# Designing a minibinder for leucyl/phenylalanyl-tRNA--protein transferase

A surface that mixes aromatic rings, charged side chains and exposed backbone poses a chemical problem: a binder must cover the oily parts without depriving polar groups of hydrogen-bond partners. Here that surface belongs to leucyl/phenylalanyl-tRNA--protein transferase from Actinomycetota, and the binder is a helical protein of 81 residues.

Target sequence: MGVGADLEPGTILSAYRHGIFPMGLGPRGGPPLGWWSPDPRGVLLPGDLHVSRSLLRSLRSLEIRHDTAFAEVVAGCAAPGRDGAWITPRIARAYQQLHDLGWAHSVEVWQDDQLVGGLYGLAIGRLFAAESKFHRATDASKAAVVGLVRALEEDDRPWLVDVQWRTDHLATLGVREVSRSAYLEMVASAVAEALPSRWRGTPHGGGAHVRECASGDGMVSPSHAR

Starting binder: GMEEVLKEFEELVKSGELTPEKLARLLSEGANTPEELFELVDRMQEIFKRFAGISKLSKEERKEIEEIFERAKKALENRDF

In silico complex, binder last:
């Protein structure tokens, strides 16, 4: 629990590399911050995703996009009718900044050109720390998880999705629990990998996904402490 | 663990040295799961109520502490990916 009292990109990224995430406990999500490292930790691992027949059917009418509406996804997760009160304006700004720098990403679920669900999180190497998801149509939040896994599997490389805690809902998708110590070993391995090819080239703002960044490998730019 | 955190919390309340920052640290150190956090907060609130009459904390400081308890419970209750 040695990370700082701020939500700057470097502080947040350092915390996630150490299996720690922040929550604001002060007014408007400001200080003081709580810094949490669950034990056991909820994770989704290669081979574990469960897609029911009904979810497969729902996917036929849903379109997955990546990084075209990050701010709208965060707003959807923070909406009053959702369990998103922890996503304050301060948190949203911090994650928008991380998105602009190429660290945070959205997986969006669209139907008839309307955003009907999605998720957002941090990609550090092949760790995806899944922060929150929402839906406005049946199965849309589960579809976002399917979209995330498909993106991670576009490269034939290991990956790790952090979901903090396993809930009964997440267990239906194949989320399991691991000890904190096992989680930290998995994180160390995952953060050393190159970014998924889909997220290389760090998009800036909404719209079409950008091409690869100048470094070309994704591991060098966002994960290096230079 | 939780028992060590609760002992430190009680001492900070009695001495008037409890701050929002110290409370946040104790909450983070004393619970590994949402269920443990709810238990920790409930037990801290009992200690806090028990020592209200001898606490050196001002009314404003006490209000800040109570609001942190509520935010911690809501944050973990609502932080469900």
């Amino acid at each position: 629990m040695g990370v700082g009292a701020d939500l700057e990109p470097g502080t947040i990224l350092s915390a996630y590399r150490h299996g720690i995430f922040p929550m604001g406990l002060g007014p408007r999500g400001g200080p003081p911050l709580g810094w949490w490292s669950p034990d056991p930790r909820g994770v989704l691992l290669p081979g574990d995703l469960h897609v029911s027949r009904s979810l497969l059917r729902s996917l036929r009418s849903l379109e997955i996009r990546h990084d075209t509406a990050f701010a709208e996804v965060v707003a959807g997760c923070a909406a009053p009718g959702r369990d998103g009160a922890w996503i304050t304006p301060r948190i949203a700004r911090a994650y928008q900044q991380l998105h602009d720098l190429g660290w945070a990403h959205s997986v969006e679920v669209w139907q008839d050109d309307q955003l009907v669900g999605g998720l957002y999180g941090l990609a550090i190497g092949r760790l995806f720390a899944a922060e929150s998801k929402f839906h406005r149509a049946t199965d849309a939040s589960k579809a976002a998880v399917v979209g995330l896994v498909r993106a991670l599997e576009e490269d034939d490389r290991p990956w790790l999705v952090d979901v903090q805690w396993r809930t009964d809902h997440l267990a239906t998708l194949g989320v399991r629990e691991v000890s904190r110590s096992a989680y930290l070993e998995m994180v160390a391995s995952a953060v050393a990998e190159a970014l998924p090819s889909r997220w290389r080239g760090t998009p800036h703002g909404g719209g079409a996904h950008v091409r690869e960044c100048a470094s070309g490998d994704g591991m060098v730019s966002p994960s290096h402490a230079r | 663990g939780m028992e060590e955190v609760l002992k430190e919390f009680e001492e900070l309340v009695k001495s008037g040295e409890l701050t929002p920052e110290k409370l946040a640290r104790l909450l983070s150190e004393g619970a590994n799961t949402p269920e443990e956090l709810f238990e920790l907060v409930d037990r801290m609130q009992e200690i806090f109520k028990r020592f209200a009459g001898i606490s050196k904390l001002s009314k404003e400081e006490r209000k800040e502490i109570e609001e942190i308890f509520e935010r911690a419970k809501k944050a973990l209750e609502n932080r469900d990916f």

All structures here are modelled, and every verdict on binding is a prediction drawn from them, not a measurement. Each variant makes one substitution in the incumbent, the best binder so far, and is compared with it.

## The binder's middle helix and the target's Leu25 loop

Q: What would you expect glutamate 39 to lysine to do to binding?

A: Probably nothing; the prediction stays about level. Neither side chain makes lasting contact with the target from this position in the binder's third helix, which may be why reversing the charge matters little. The starting design remains the incumbent.

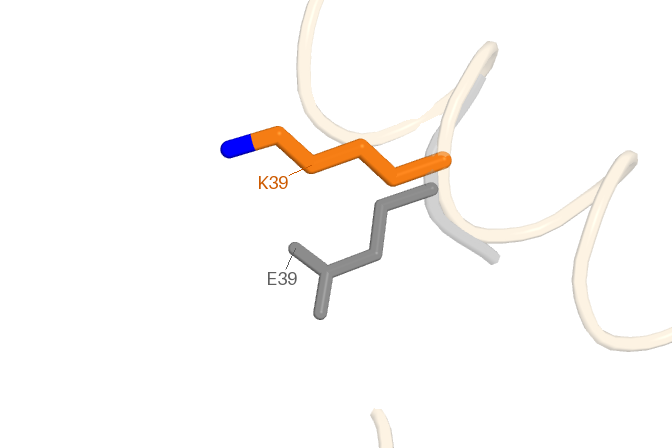
Glutamate 39 to lysine, with the old side chain gray and the new one orange; target residues, blue in close-ups, are here too distant to draw. These views use one predicted model apiece and draw its polar contacts as dashes; some don't hold up in repeat predictions, and the text doesn't count them.

Q: Would the proline 34 to leucine variant bind more weakly than the incumbent, or more strongly?

A: More weakly, by prediction. Both residues rest against target Trp165 from the third helix. Elsewhere, new hydrogen bonds form, but binder Ile68 loses target Leu25. Proline's compact ring may position the binder better, though the contacts do not settle this.

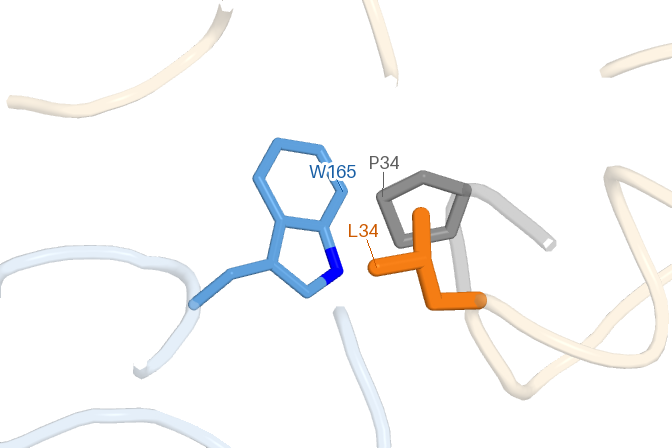
Proline 34 to leucine, beside target Trp165.

Q: Should arginine 71 to lysine be avoided?

A: Yes, predicted binding drops. Arg71, in the binder's fourth helix, lies along target Leu25, Gly26 and Pro27 and hydrogen-bonds to the Leu25 backbone. Lysine keeps only the packing against Leu25, so positive charge alone seems insufficient here.

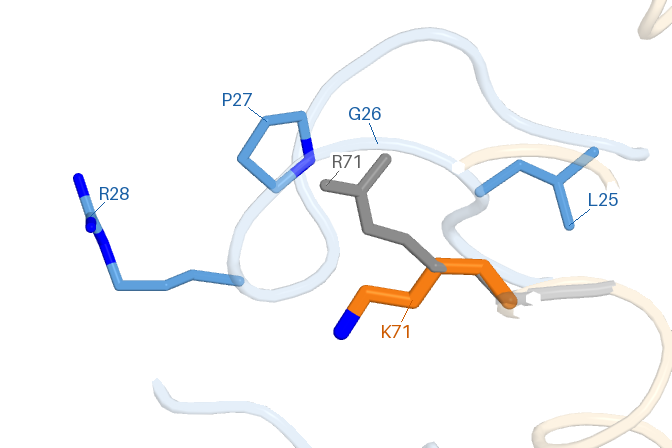
Arginine 71 to lysine, with target Leu25, Gly26, Pro27 and Arg28.

Q: Would isoleucine 54 to lysine hurt the binder's grip?

A: No, binding is expected to hold steady. This loop position has no persistent contact with the target in either form, and the incumbent stays.

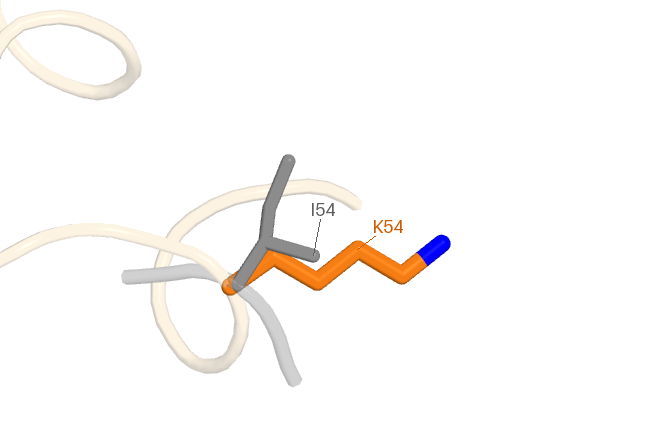
Isoleucine 54 to lysine, with no target residue near enough to draw.

## Around target Met23, Leu25 and Trp36

Q: Would alanine 72 to leucine be a step backward?

A: Yes, modelled binding worsens. Alanine, in the fourth helix, only grazes target Leu25, whereas leucine packs against it. Binder Ser28, however, loses its contact with target Trp36, so the added bulk may disturb the fit elsewhere.

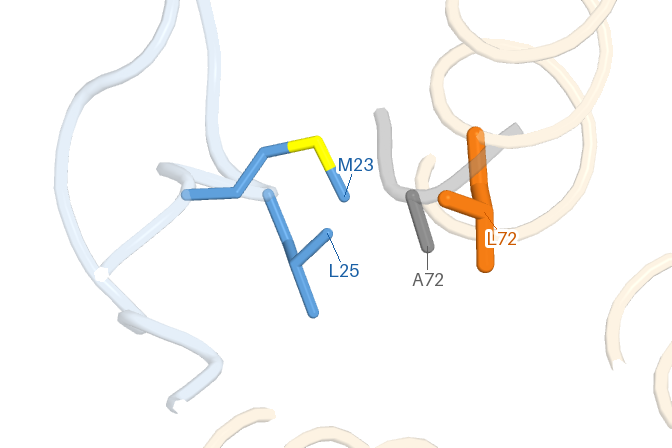
Alanine 72 to leucine, with target Met23 and Leu25.

Q: What effect, if any, would you expect from alanine 75 to glutamate?

A: Probably none; computed binding is much the same. Glutamate extends from the fourth helix onto target Met23 and Trp86, which alanine scarcely reaches. Binder Arg79 meanwhile gives up Met23, so gains and losses may cancel. Alanine is retained.

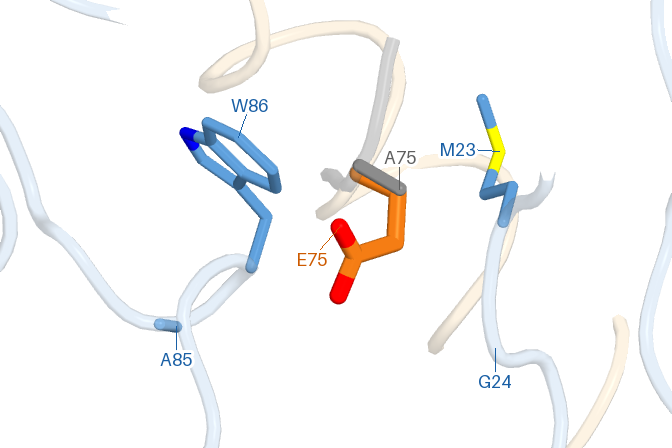
Alanine 75 to glutamate, with target Met23, Gly24, Ala85 and Trp86.

Q: Would alanine 31 to glutamate make binding weaker or stronger?

A: Weaker, the model suggests. This loop alanine brushes target Trp36, while glutamate finds no stable partner. The neighbouring binder Asn32 makes new contacts but loses its hydrogen bonds to target Arg180 and the Asp39 backbone, plausibly a poor exchange.

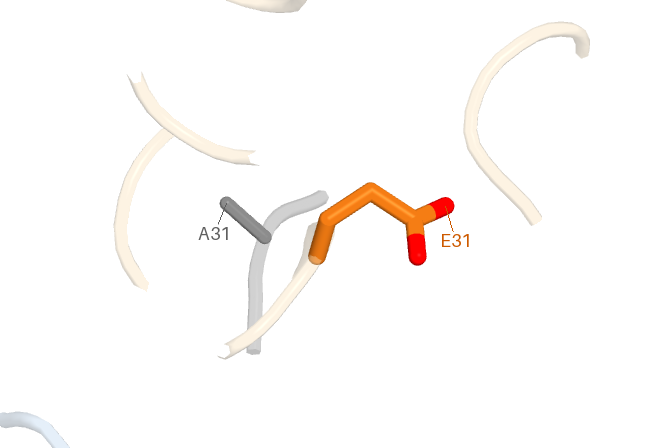
Alanine 31 to glutamate, with no target residue within drawing distance.

Q: Is alanine 72 to valine a substitution to avoid?

A: Yes, predicted binding falls. Valine, like alanine, hardly meets target Leu25, and binder Arg79 loses its salt bridge to target Glu131 and its packing against Phe21 and Met23. Since leucine also fares worse, position 72 appears to suit a small side chain.

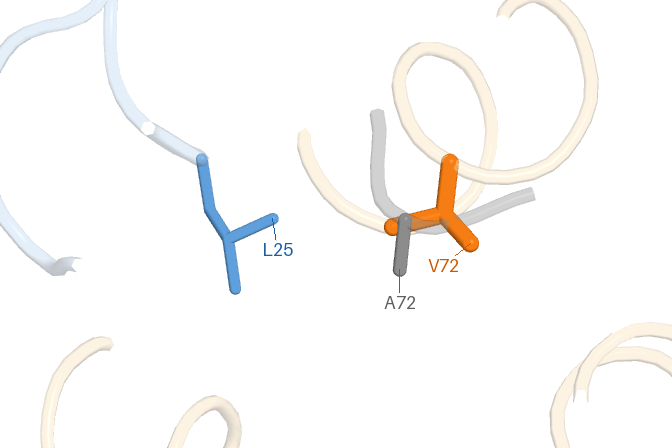
Alanine 72 to valine, beside target Leu25.

Q: Would alanine 24 to glycine loosen the binder's hold?

A: Yes, it is predicted to weaken binding. Alanine's methyl group, on the second helix, sits against target Pro32. Glycine gives up that contact and only skims target Leu25. Its flexibility may also destabilize the helix.

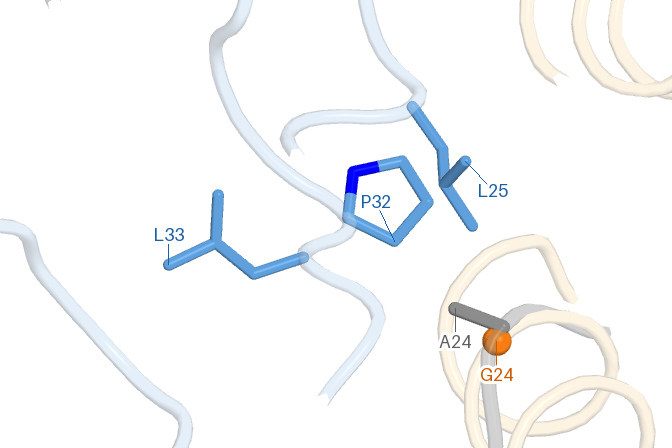
Alanine 24 to glycine, with target Leu25, Pro32 and Leu33.

Q: Would alanine 75 to methionine set this binder back?

A: No, the prediction is more like standing still. Methionine reaches target Met23, Gly24 and Trp86, while binder Ser28 loses target Trp36. As with glutamate here, extra contact brings no clear benefit, and the starting design remains the incumbent.

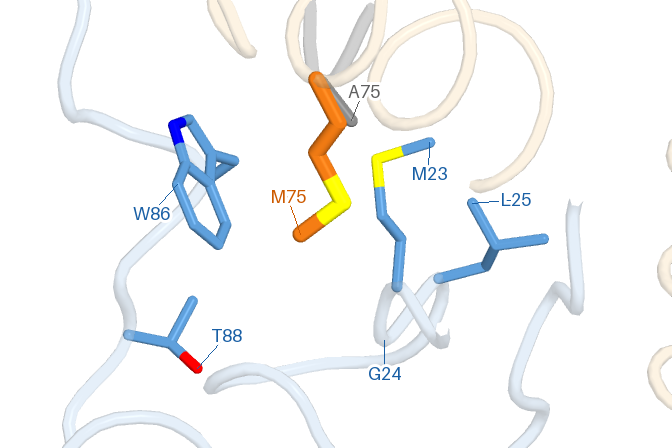
Alanine 75 to methionine, with target Met23, Gly24, Leu25, Trp86 and Thr88.

## The binder's tail and third helix

Q: What would you expect phenylalanine 81 to glutamate to do to binding?

A: Weaken it greatly, according to the prediction. The binder's terminal phenylalanine occupies a pocket lined by target Leu119, Ala130, Ser132, Lys133, Val145, Val163 and Leu170, and its backbone hydrogen-bonds to Lys133. The glutamate variant cannot be placed reliably on the target, so its contacts are unknown. A carboxylate probably suits this largely oily pocket poorly.

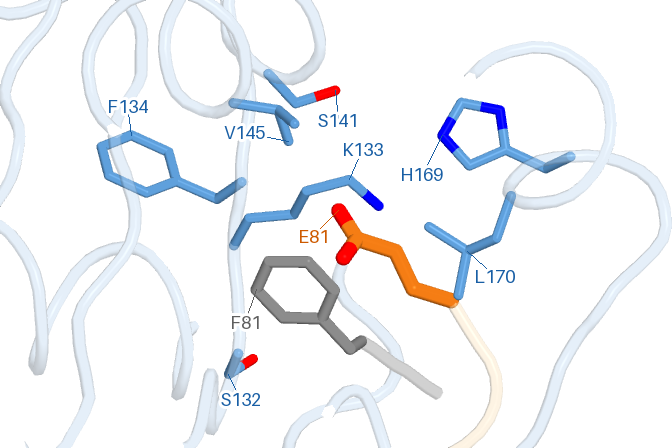
Phenylalanine 81 to glutamate, overlaid on the incumbent's pose, with target residues including Ser132, Lys133, Val145 and Leu170.

Q: Would the aspartate 80 to leucine variant bind less tightly than the incumbent, or more?

A: More tightly, by prediction. Aspartate, in the binder's tail, makes only glancing contact with target Thr167 and Leu170. Leucine settles against target Trp165 and Thr167, and binder Arg79 gains a hydrogen bond to the target's Glu131 backbone. Covering the tryptophan ring with a nonpolar side chain is a likely benefit. This variant becomes the incumbent.

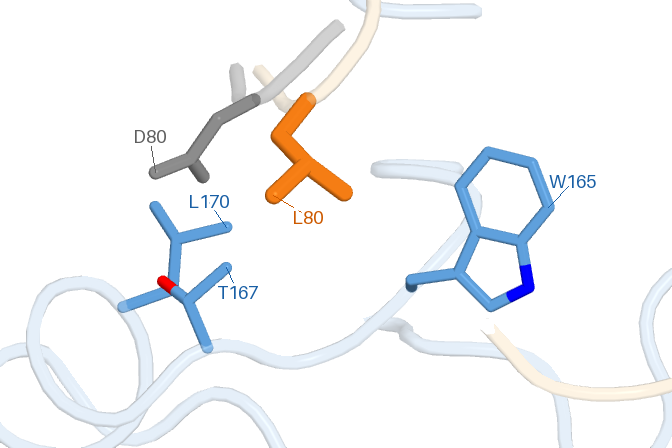
Aspartate 80 to leucine, with target Trp165, Thr167 and Leu170.

Q: Should phenylalanine 51 to valine be avoided?

A: Not necessarily; it is predicted to be neutral. Neither residue steadily engages the target from this third-helix position. The incumbent keeps phenylalanine.

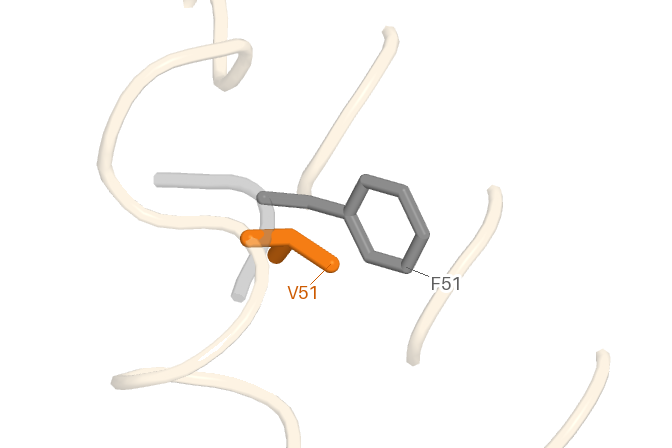
Phenylalanine 51 to valine, with no target residue close enough to show.

## Along the target from Phe21 to Trp36

Q: Would arginine 71 to asparagine hurt the binder's grip?

A: No, it is expected to improve it. Asparagine touches only target Gly26, giving up arginine's hydrogen bond and broader packing. Elsewhere, binder Glu67 meets target Pro27, binder Leu76 meets target Met23, and binder Arg79 hydrogen-bonds to the target's Pro22 backbone. A short, neutral side chain may let the helix settle as the longer arginine and lysine cannot, although lysine was tried before Leu80 was present. Asn71 joins Leu80 in the incumbent.

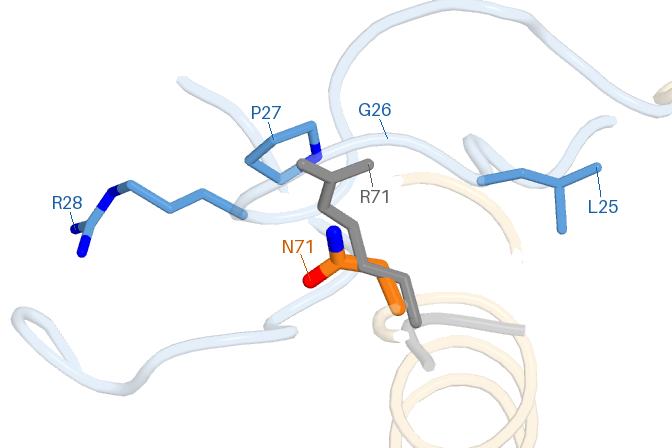
Arginine 71 to asparagine, with target Leu25, Gly26, Pro27 and Arg28.

Q: Would arginine 79 to alanine be a step backward?

A: No, predicted binding stays about where it is. From the end of the fourth helix, arginine forms a salt bridge with target Glu131, hydrogen-bonds to partners including Tyr16 and Gln164, and lies against Phe21, Met23 and Trp86. Alanine keeps only Met23. The contacts do not explain the tie; perhaps the cost of burying arginine's charge offsets its bonds. Arg79 stays.

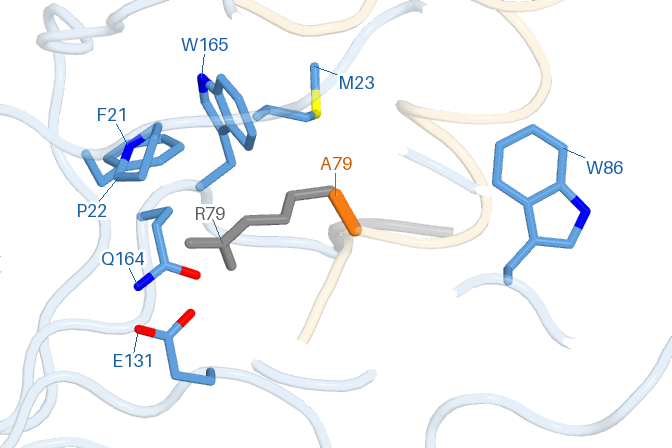
Arginine 79 to alanine, with target residues including Phe21, Met23, Trp86, Glu131 and Gln164.

Q: How would you expect isoleucine 68 to asparagine to affect binding, if at all?

A: A large loss is predicted. Isoleucine, in the fourth helix, presses against target Pro32, whereas asparagine only brushes Leu25, Gly26 and Pro32. Binder Glu67 also loses target Pro27. A polar amide is probably a poor cover for this nonpolar patch.

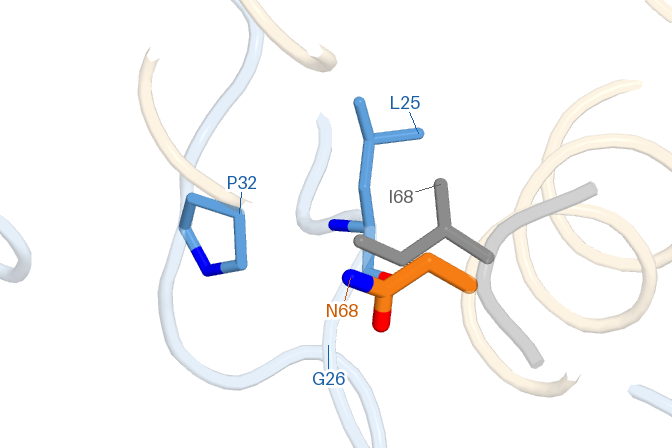
Isoleucine 68 to asparagine, with target Leu25, Gly26 and Pro32.

Q: Would leucine 37 to tryptophan give weaker binding than the incumbent, or stronger?

A: Far weaker, in the model. Leucine, in the third helix, rests on target Trp36. Tryptophan adds target Met23 and Leu25, but binder Leu76 loses Met23, and binder Lys74 and Asn78 lose their packing against target Gly84. The large ring may crowd the fourth helix out of position.

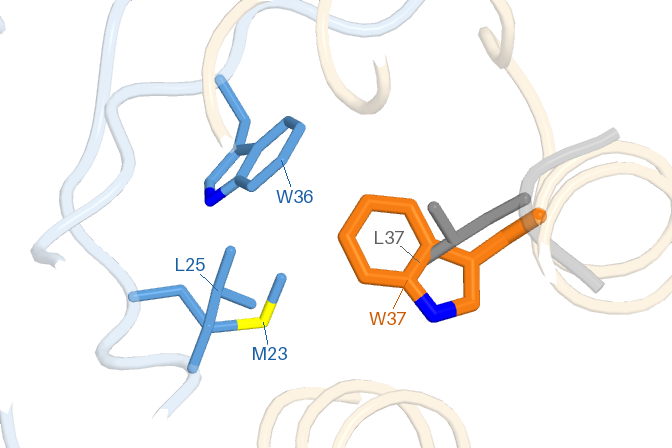
Leucine 37 to tryptophan, with target Met23, Leu25 and Trp36.

Q: Should a designer avoid isoleucine 68 to leucine?

A: Not necessarily; computed binding is about equal. Leucine preserves the contact with target Pro32. Set beside the asparagine result, this suggests that nonpolar character matters more here than exact branching. Ile68 is retained.

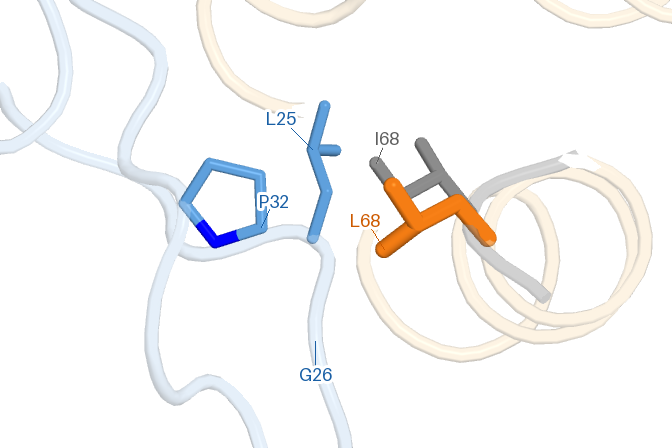
Isoleucine 68 to leucine, with target Leu25, Gly26 and Pro32.

## The whole interface

The best design combines aspartate 80 to leucine with arginine 71 to asparagine. It is predicted to bind far better than the starting design, and its interface is modelled with confidence.

Final binder: GMEEVLKEFEELVKSGELTPEKLARLLSEGANTPEELFELVDRMQEIFKRFAGISKLSKEERKEIEEIFENAKKALENRLF

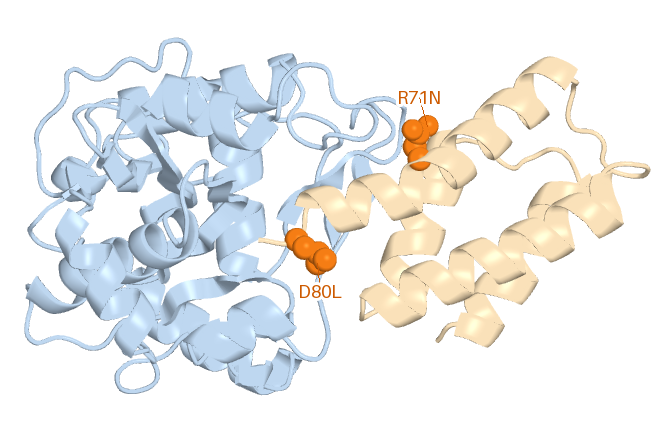
The final complex, with the target pale blue, the binder pale orange, and the substituted side chains Asn71 and Leu80 as orange spheres.

The predictions favor a binder with a hydrophobic tail: Phe81 in the pocket around target Val145 and Leu170, and Leu80 against target Trp165. They also favor modestly sized nonpolar side chains on the helices, with Ala24 and isoleucine or leucine 68 against target Pro32, Leu37 against target Trp36, and Pro34 against target Trp165.

Beside the target's Leu25 loop, the preferred binder residues are a short, neutral asparagine at 71 and a small alanine at 72. Alanine also fares better than glutamate at 31, perhaps by preserving the hydrogen bonds of binder Asn32. Binder positions 39, 51, 54, 75 and even the well-connected 79 tolerate the substitutions tried.

The predictions argue most strongly against a negative charge at binder position 81, a polar amide at 68 and a bulky ring at 37. They also disfavor glycine at 24, leucine at 34, lysine at 71 and added bulk at 72. Overall, they favor side chains that cover this target's nonpolar patches while leaving room for neighbouring contacts.